User: The target is a bacterial EthD domain-containing protein, and the binder is an 80-residue minibinder.

Target sequence: MVAIEIILFRNHMSLEEQHRWWLEDHAPIARNMPGLLGYTINLAGKGEGGEEPQICGTDTLTFASWDAAMTAYNSPEWTAARKHTEASGAKVLRTWIQRQATII

Starting binder: SEEVSPEEFVEDIKTFFADDLGIPPEKVEIVYDEDTSYVQIIMQFVSFLYKNYPPETAIDYVSKMLDFAEEKFGDDYFNN

Structure prediction before any mutation:
């Protein structure tokens, strides 16, 4: 199994609004990528003193192989998800996970 | 493809952003060595922004930083 890890940075929405956008508006678009086997969103919280988090969160898109991940990356469904994120004003960093190791 | 050392990338960040932020380059807090990844450097700059500026300012400069990184490394960050 391989994955694409994405860091979603904050835009000018409140954290709660950006979380809702991700779960309710964005995820229904992104889940349509061909070959997607897993889709996990990790929502960042405010700090103990109410400090704004530096990121909105991360997500992990899981695929059977590099070829499957590249097919999704080059798909119109990927482009639609990317454009939806761009329209929100949020920026991302993407990294390719060659190997996932689960310790427990 | 362009290859940038950690030292060169950090100096580029300081050169490009310090004046716009209104601070001396040495006030930009990034710790690195020859094995530090560009993602670690970016995340340190993001942390510096949130530590020293209001969130609205930090968000704007994070966006500028990621545009800067995209220009230097391309928009494809996997298998690099």
């Amino acid at each position: 199994m391989v994955a694409i890890e994405i860091i979603l940075f904050r835009n000018h929405m409140s954290l709660e609004e950006q979380h809702r956008w991700w779960l309710e508006d964005h995820a229904p678009i992104a889940r349509n990528m061909p070959g997607l086997l897993g889709y996990t969103i990790n929502l960042a919280g405010k700090g103990e003193g109410g400090e704004e988090p530096q990121i909105c969160g991360t997500d992990t898109l899981t695929f059977a192989s590099w070829d499957a991940a590249m097919t999704a990356y080059n798909s119109p469904e990927w482009t639609a998800a990317r454009k939806h994120t761009e329209a929100s004003g949020a920026k991302v960093l993407r990294t390719w996970i060659q190997r996932q190791a689960t310790i427990i | 493809s362009e290859e940038v050392s950690p030292e060169e990338f950090v100096e580029d960040i300081k050169t490009f952003f310090a004046d716009d932020l209104g601070i001396p380059p040495e006030k930009v807090e990034i710790v690195y060595d020859e094995d530090t990844s560009y993602v670690q450097i970016i995340m340190q700059f993001v942390s510096f922004l949130y530590k020293n500026y209001p969130p609205e300012t930090a968000i704007d400069y994070v966006s500028k930083m990621l545009d800067f990184a995209e220009e230097k490394f391309g928009d494809d960050y996997f298998n690099n």

Where do they meet?

Advisor: The site spans the target's strand residues Ile7 and Val92 to Trp96, loops around Phe9, Gln54 and Lys91, and neighboring helices. All structures and binding changes here come from a model's predictions for each variant, not from measurements.

User: What happens with the swap Asp76→Glu in the binder's tail?

Advisor: Asp76 only grazes the target's Tyr73. The swap is predicted to be neutral and is not kept. Glutamate also brushes the target's Arg94 and Trp96, probably too lightly to matter.

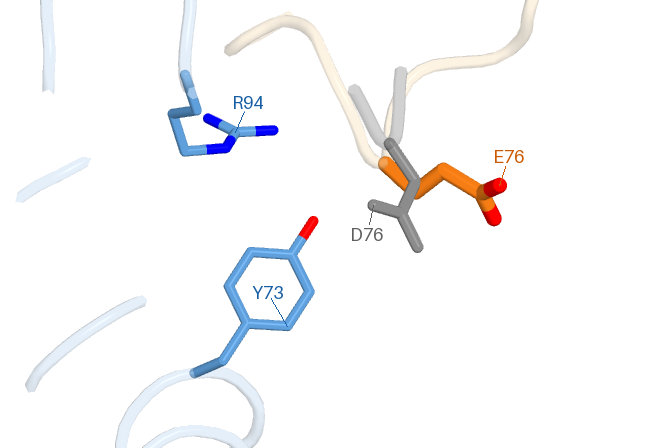
Asp76→Glu, with the old side chain gray, the new one orange, and target residues Tyr73 and Arg94 blue. Each close-up shows one of several predicted models, with close polar atoms joined by dashes; a bond that most other predictions lack is treated as absent in the text.

User: What about Leu21→Phe with Pro55→Lys?

Advisor: Leu21, in helix 1, has no steady target contact, while Pro55, in helix 3, rests against the target's Glu52. Predicted binding is stronger, making this the best design so far. Lys55 forms a salt bridge with Glu52, which may outweigh repulsion from the target's nearby Arg10. Phe21 stays off the interface, but neither swap is tested alone.

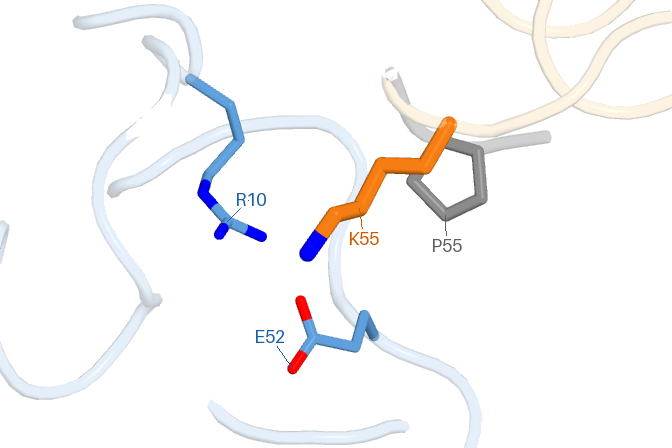
Pro55→Lys beside the target's Arg10 and Glu52.

User: And Ile59→Glu?

Advisor: Ile59, in helix 3, lies against the target's Arg10, Asn11 and His12. The calculation strongly disfavors this candidate, and it is dropped. No reliable pose emerges, perhaps because burying a charge in place of a hydrophobic side chain is costly.

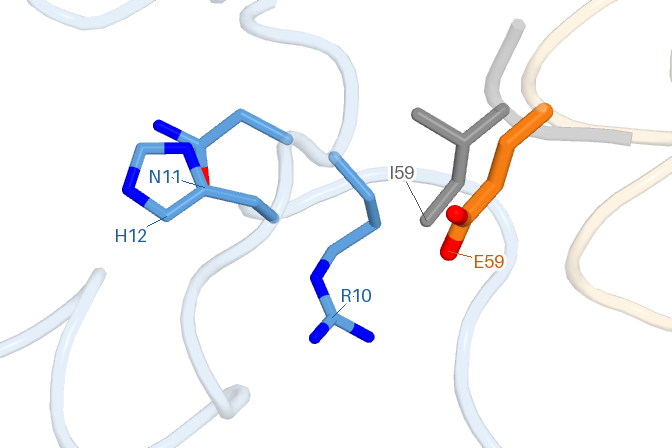
Ile59→Glu with the target's Arg10, Asn11 and His12.

User: How does Glu56→Asp fare?

Advisor: Glu56, in helix 3, hydrogen-bonds to the target's His12. The swap is predicted to be beneficial and is kept. Aspartate retains that bond and also packs against His12, suggesting that the shorter side chain fits more snugly. The binder's Asp60 gains a hydrogen bond to the same histidine, and its Asp75 a salt bridge to the target's Arg94.

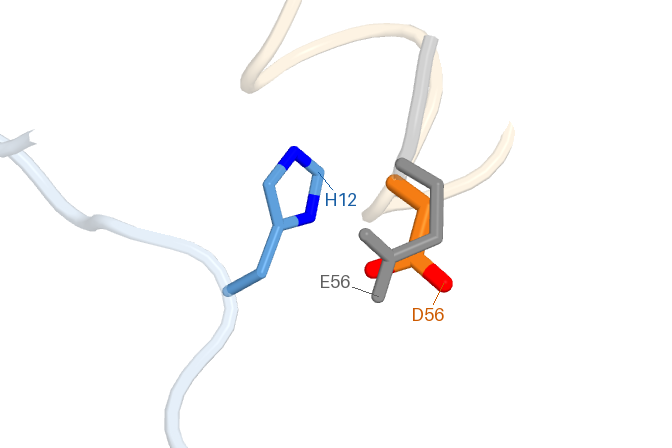
Glu56→Asp next to the target's His12.

User: What does Asn79→Gly do?

Advisor: Asn79, in the tail, skims the target's Trp96. Predicted binding is essentially unchanged, so asparagine stays. Glycine's backbone hydrogen-bonds to the target's Arg94, a gain that its extra flexibility may offset.

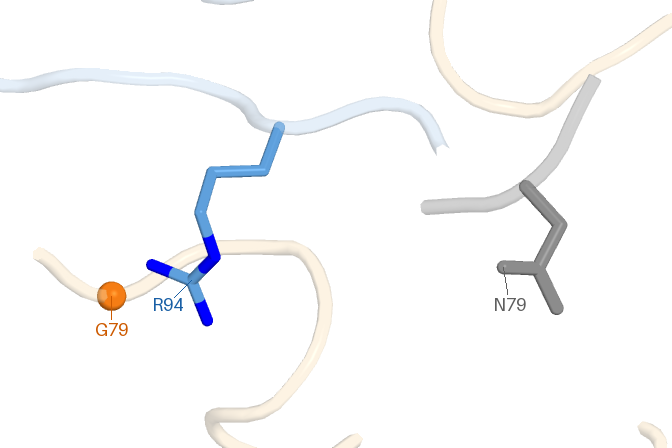
Asn79→Gly near the target's Arg94, with the old binder overlaid on the new pose.

User: And Leu66→Val?

Advisor: Leu66, in helix 3, contacts the target's Phe9, Lys91 and Leu93. The calculation favors valine, which joins the best design so far. It keeps the first two contacts but loses Leu93, and the binder's Val46 loses the target's Gln54. A smaller side chain may seat more easily, though the contacts alone do not explain the gain.

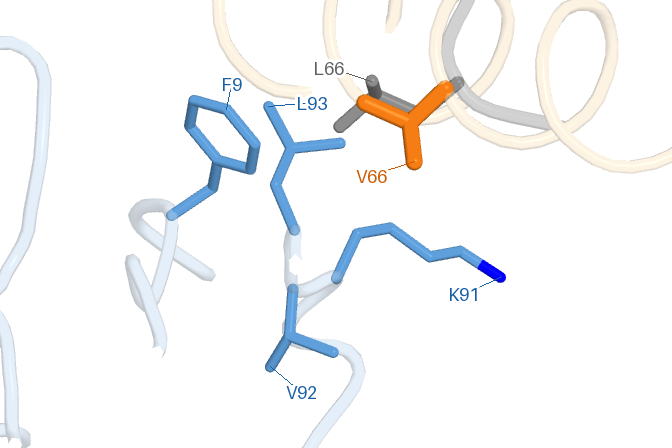
Leu66→Val among the target's Phe9, Lys91, Val92 and Leu93.

User: What about Ser47→Asp, Tyr50→Trp and Ser63→His together?

Advisor: In helix 2, Ser47 hydrogen-bonds to the target's Gln54 and Tyr50 leans on it; Ser63, in helix 3, touches the target's Lys91. This candidate is predicted to be neutral and is set aside. Trp50 spreads over the target's Arg10 and Glu52 to Gln54, and both it and His63 hydrogen-bond to target backbone, but Asp47 hardly reaches Gln54. Gains and losses may cancel.

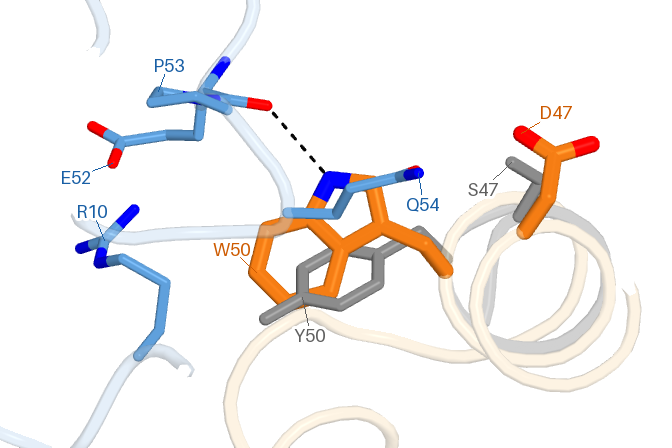
Tyr50→Trp and Ser47→Asp with the target's Arg10, Glu52, Pro53 and Gln54.

User: And Val39→Phe, Ile42→Leu and Asp56→Val?

Advisor: In helix 2, Val39 grazes the target's Ile7 and Thr95, and Ile42 sits on its Leu93; Asp56 bonds to its His12. Predicted binding is much weaker, with no dependable pose, so none is kept. Crowding by phenylalanine or loss of the histidine bond could contribute, but the effects cannot be separated.

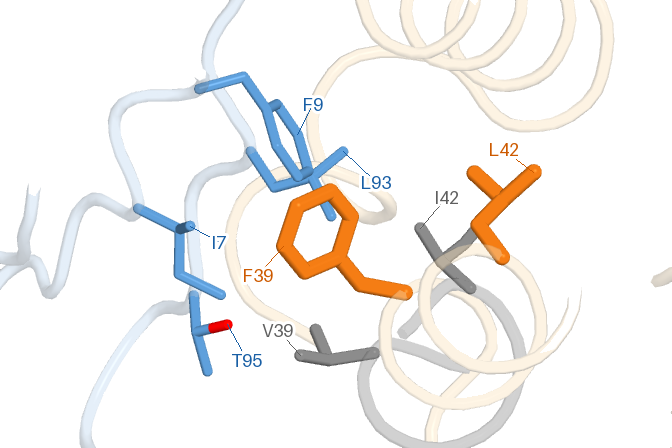
Val39→Phe and Ile42→Leu overlaid on the earlier pose, near the target's Ile7, Phe9, Leu93 and Thr95.

User: What happens with Lys27→Ala?

Advisor: Lys27 sits in a binder loop without lasting target contact. The calculation is indifferent, and lysine stays. Alanine makes no steady contact either, which probably explains the result.

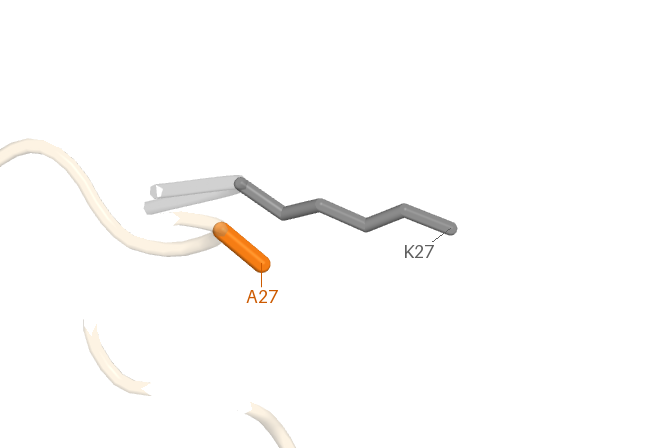
Lys27→Ala, with no target residue close enough to draw.

User: And Glu7→Lys?

Advisor: The binder's Glu7, in helix 1, lies off the interface. The swap is predicted to be neutral and is not adopted. Lysine seems too remote from the target for the charge reversal to matter.

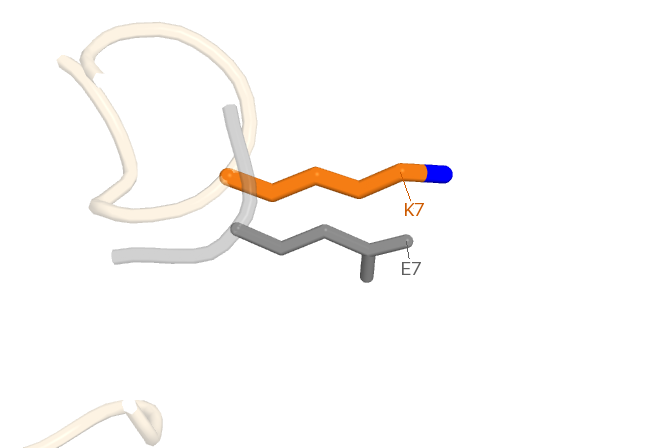
Glu7→Lys, with no target residue in drawing range.

User: How about Ile59→Gln, Asp60→Thr and Ser63→Glu?

Advisor: Ile59 covers the target's Arg10 to His12, Asp60 bonds to that histidine, and Ser63 touches the target's Lys91. The combination is predicted to be strongly deleterious and is discarded. The binder cannot be placed with confidence. A polar residue at binder position 59 is again a suspect, though the other swaps may share the blame.

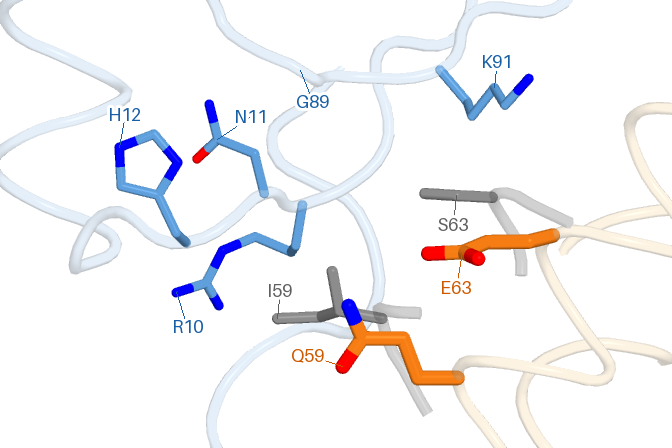
Ile59→Gln and Ser63→Glu with the target's Arg10 to His12, Gly89 and Lys91.

User: What about Ser63→Asn, Asp76→Glu and Asn79→Gly?

Advisor: Ser63 contacts the target's Lys91; Asn79 now rests on its Trp96, which Asp76 only brushes. Predicted binding is stronger, and all three enter the best design so far. Asn63 adds a hydrogen bond to the target's Gly89 backbone, and Glu76 packs against Trp96 and bonds to it through its own backbone. The binder's Tyr77 and Gly79 pair backbone to backbone with the target's Arg94 and Val92, suggesting that the tail acts as an extra strand. Both tail swaps are neutral singly in earlier candidates, so the gain may come from Asn63 or from the combination.

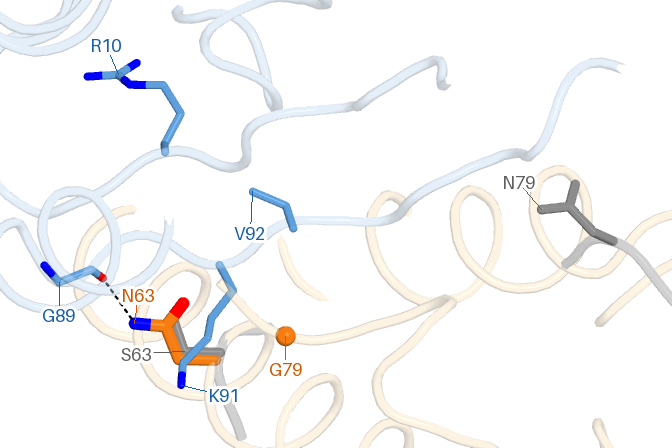
Asn79→Gly and Ser63→Asn near the target's Arg10, Gly89, Lys91 and Val92, with the old binder overlaid on the new pose.

User: And Phe17→Leu?

Advisor: Phe17, in helix 1, makes no steady target contact. The calculation strongly disfavors the swap, so phenylalanine stays. Leucine is also off the interface, yet the binder's Asn63 changes backbone partners and its tail loses contacts. The ring may support the binder's own fold.

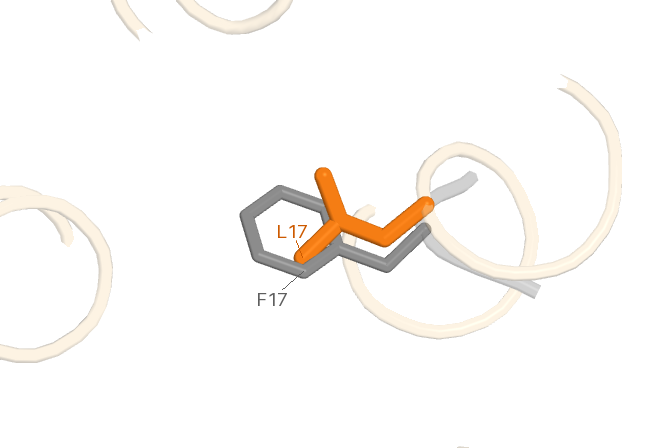
Phe17→Leu, with no target residue near enough to show.

User: What does Gly79→Tyr do?

Advisor: Gly79 pairs with the backbone of the target's Val92. Predicted binding is far weaker, and glycine is retained. Tyrosine lies against the target's Trp96 instead, while the binder's Tyr38 loses its hold on the target's Leu93 and Arg94. A bulky ring probably suits the tail's paired conformation poorly.

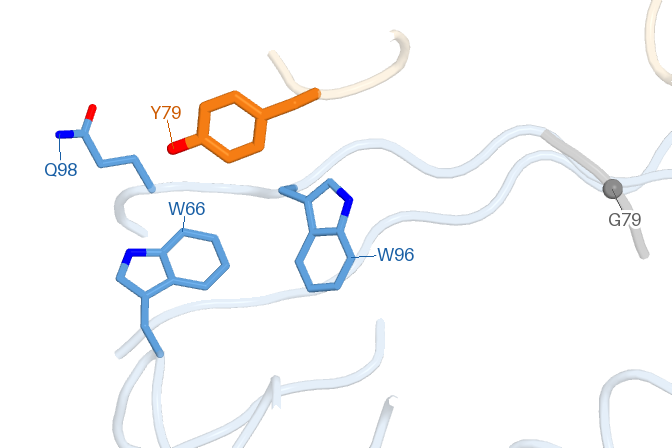
Gly79→Tyr near the target's Trp66, Trp96 and Gln98, with the old binder overlaid on the new pose.

User: And Val39→Leu, Tyr50→Phe and Asn63→Leu?

Advisor: Val39 touches the target's Leu93, Tyr50 its Gln54, and Asn63 its Gly89 and Lys91. This candidate is predicted to be highly deleterious and is dropped. All three new residues pack against the target, but Leu63 lacks the Gly89 hydrogen bond, and the binder's Lys55 salt bridge and Asp56 contacts disappear. Added hydrophobic contact apparently cannot replace these polar links, though no single swap is isolated.

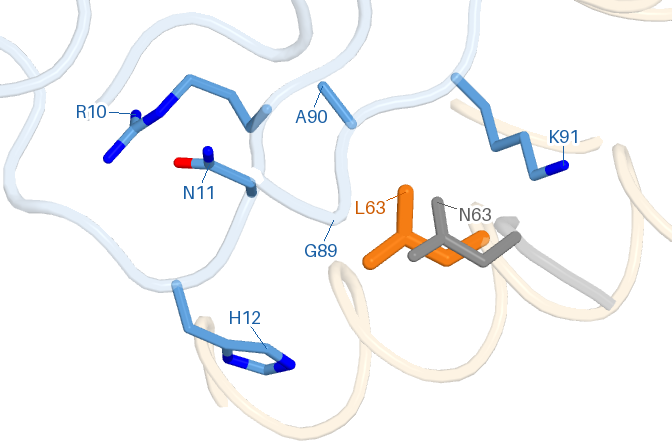
Asn63→Leu with the target's Arg10 to His12 and Gly89 to Lys91.

User: How do Met43→Leu and Asp60→Thr fare?

Advisor: Met43, in helix 2, nestles against the target's Phe9 and Ile55, and Asp60 bonds to its His12. The pair is heavily disfavored by the calculation and is left out. Leu43 trades Ile55 for the target's Ile7, while Thr60 loses steady contact. Either branched leucine's different fit or the missing bond could be responsible.

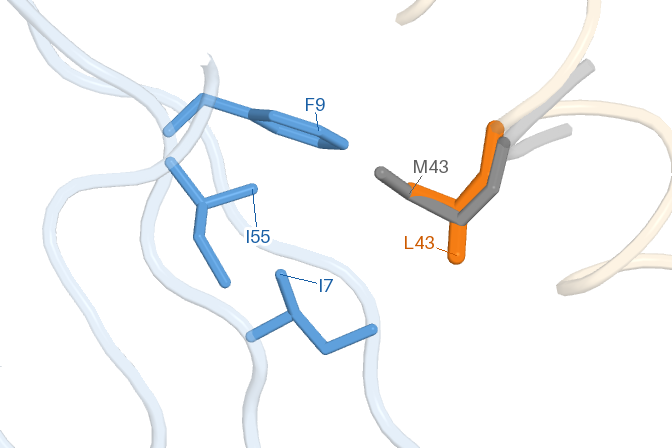
Met43→Leu among the target's Ile7, Phe9 and Ile55.

User: What about Asn63→Gln?

Advisor: Asn63 bonds to the target's Gly89 backbone and rests on its Lys91. Predicted binding is much weaker, so asparagine stays. Glutamine keeps both contacts, but the tail loses interactions with the target's Tyr73, Thr85 and Trp96. Its extra length may nudge the binder out of position.

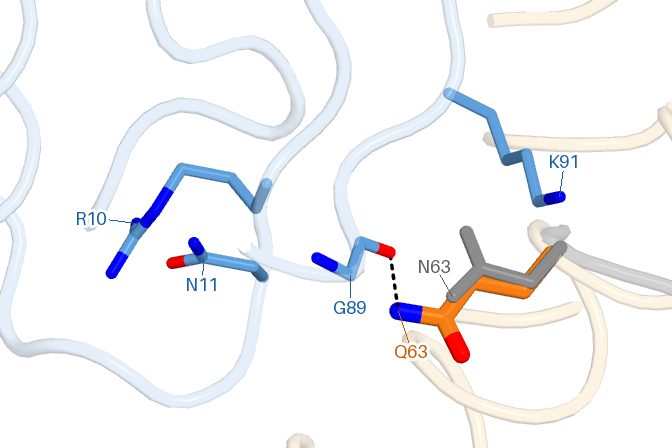
Asn63→Gln beside the target's Arg10, Asn11, Gly89 and Lys91.

User: And Val46→Trp with Asn80→Gln?

Advisor: Val46, in helix 2, sits on the target's Phe9. The terminal Asn80 contacts the target's Arg82, Thr85 and Glu86 and hydrogen-bonds with its Ala90 and Arg94. The calculation strongly disfavors the pair, and neither is kept. No trustworthy pose results; either larger side chain might overfill its space.

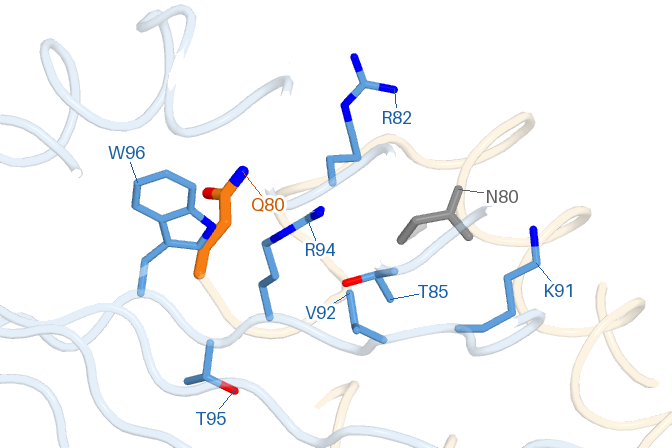
Asn80→Gln overlaid on the earlier pose, near target residues including Arg82, Thr85 and Arg94.

User: What about Asp67→Glu, Asp75→Val and Glu76→Gly?

Advisor: Asp67, in helix 3, forms a salt bridge with the target's Lys91. Asp75's backbone bonds to the target's Tyr73 and Arg94, and Glu76's to its Trp96. Predicted binding is far weaker, and the candidate is discarded. The pose shifts, Glu67 touches Lys91 without the salt bridge, and both new tail residues hardly meet the target. Losing these anchors together is a plausible cause.

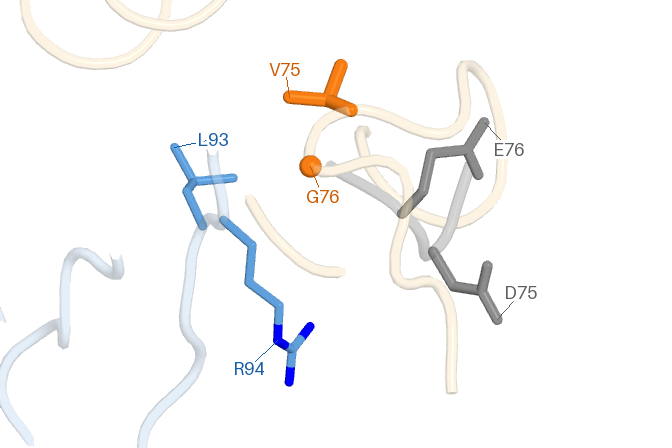
Glu76→Gly and Asp75→Val near the target's Leu93 and Arg94, with the old binder overlaid on the new pose.

User: Which design is best overall?

Advisor: It carries Leu21→Phe, Pro55→Lys, Glu56→Asp, Ser63→Asn, Leu66→Val, Asp76→Glu and Asn79→Gly. Its predicted binding is much stronger than the starting binder's, with a confidently modelled interface.

Final binder: SEEVSPEEFVEDIKTFFADDFGIPPEKVEIVYDEDTSYVQIIMQFVSFLYKNYPKDTAIDYVNKMVDFAEEKFGDEYFGN

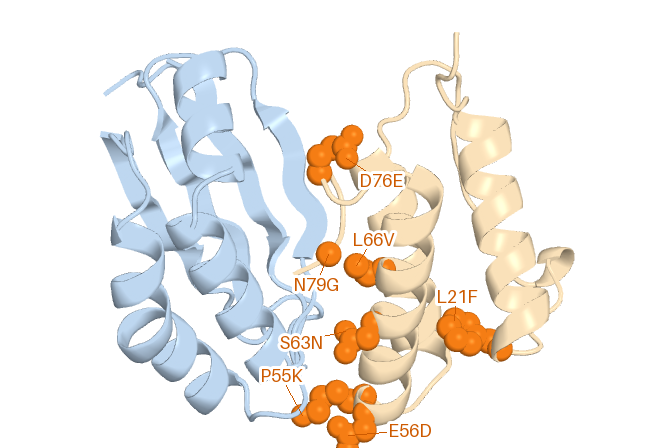
The final complex, with the target pale blue, the binder pale orange, and side chains that differ from the start as orange spheres.

User: What does this target want from a binder?

Advisor: The predictions favor hydrophobic cover for the target's Phe9 and Leu93, supplied by the binder's Tyr38, Val39, Ile42, Met43, Val46, Val62, Phe78 and a compact Val66. They also favor a nonpolar Ile59 against the target's Arg10 to His12 loop.

Around that patch, they favor polar side chains of matching reach: Asp56 and Asp60 for the target's His12, Asn63 for its Gly89 backbone, and Lys55 and Asp67 opposite its Glu52 and Lys91. The preferred tail runs along the target's Val92 to Trp96 strand, with Glu76, Gly79 and Asn80, though several of these preferences rest only on contacts or combined swaps.

In the binder, the predictions argue against a negative charge at position 59, glutamine at 63, a bulky ring at 79, and shrinking Phe17, even though it lies off the interface.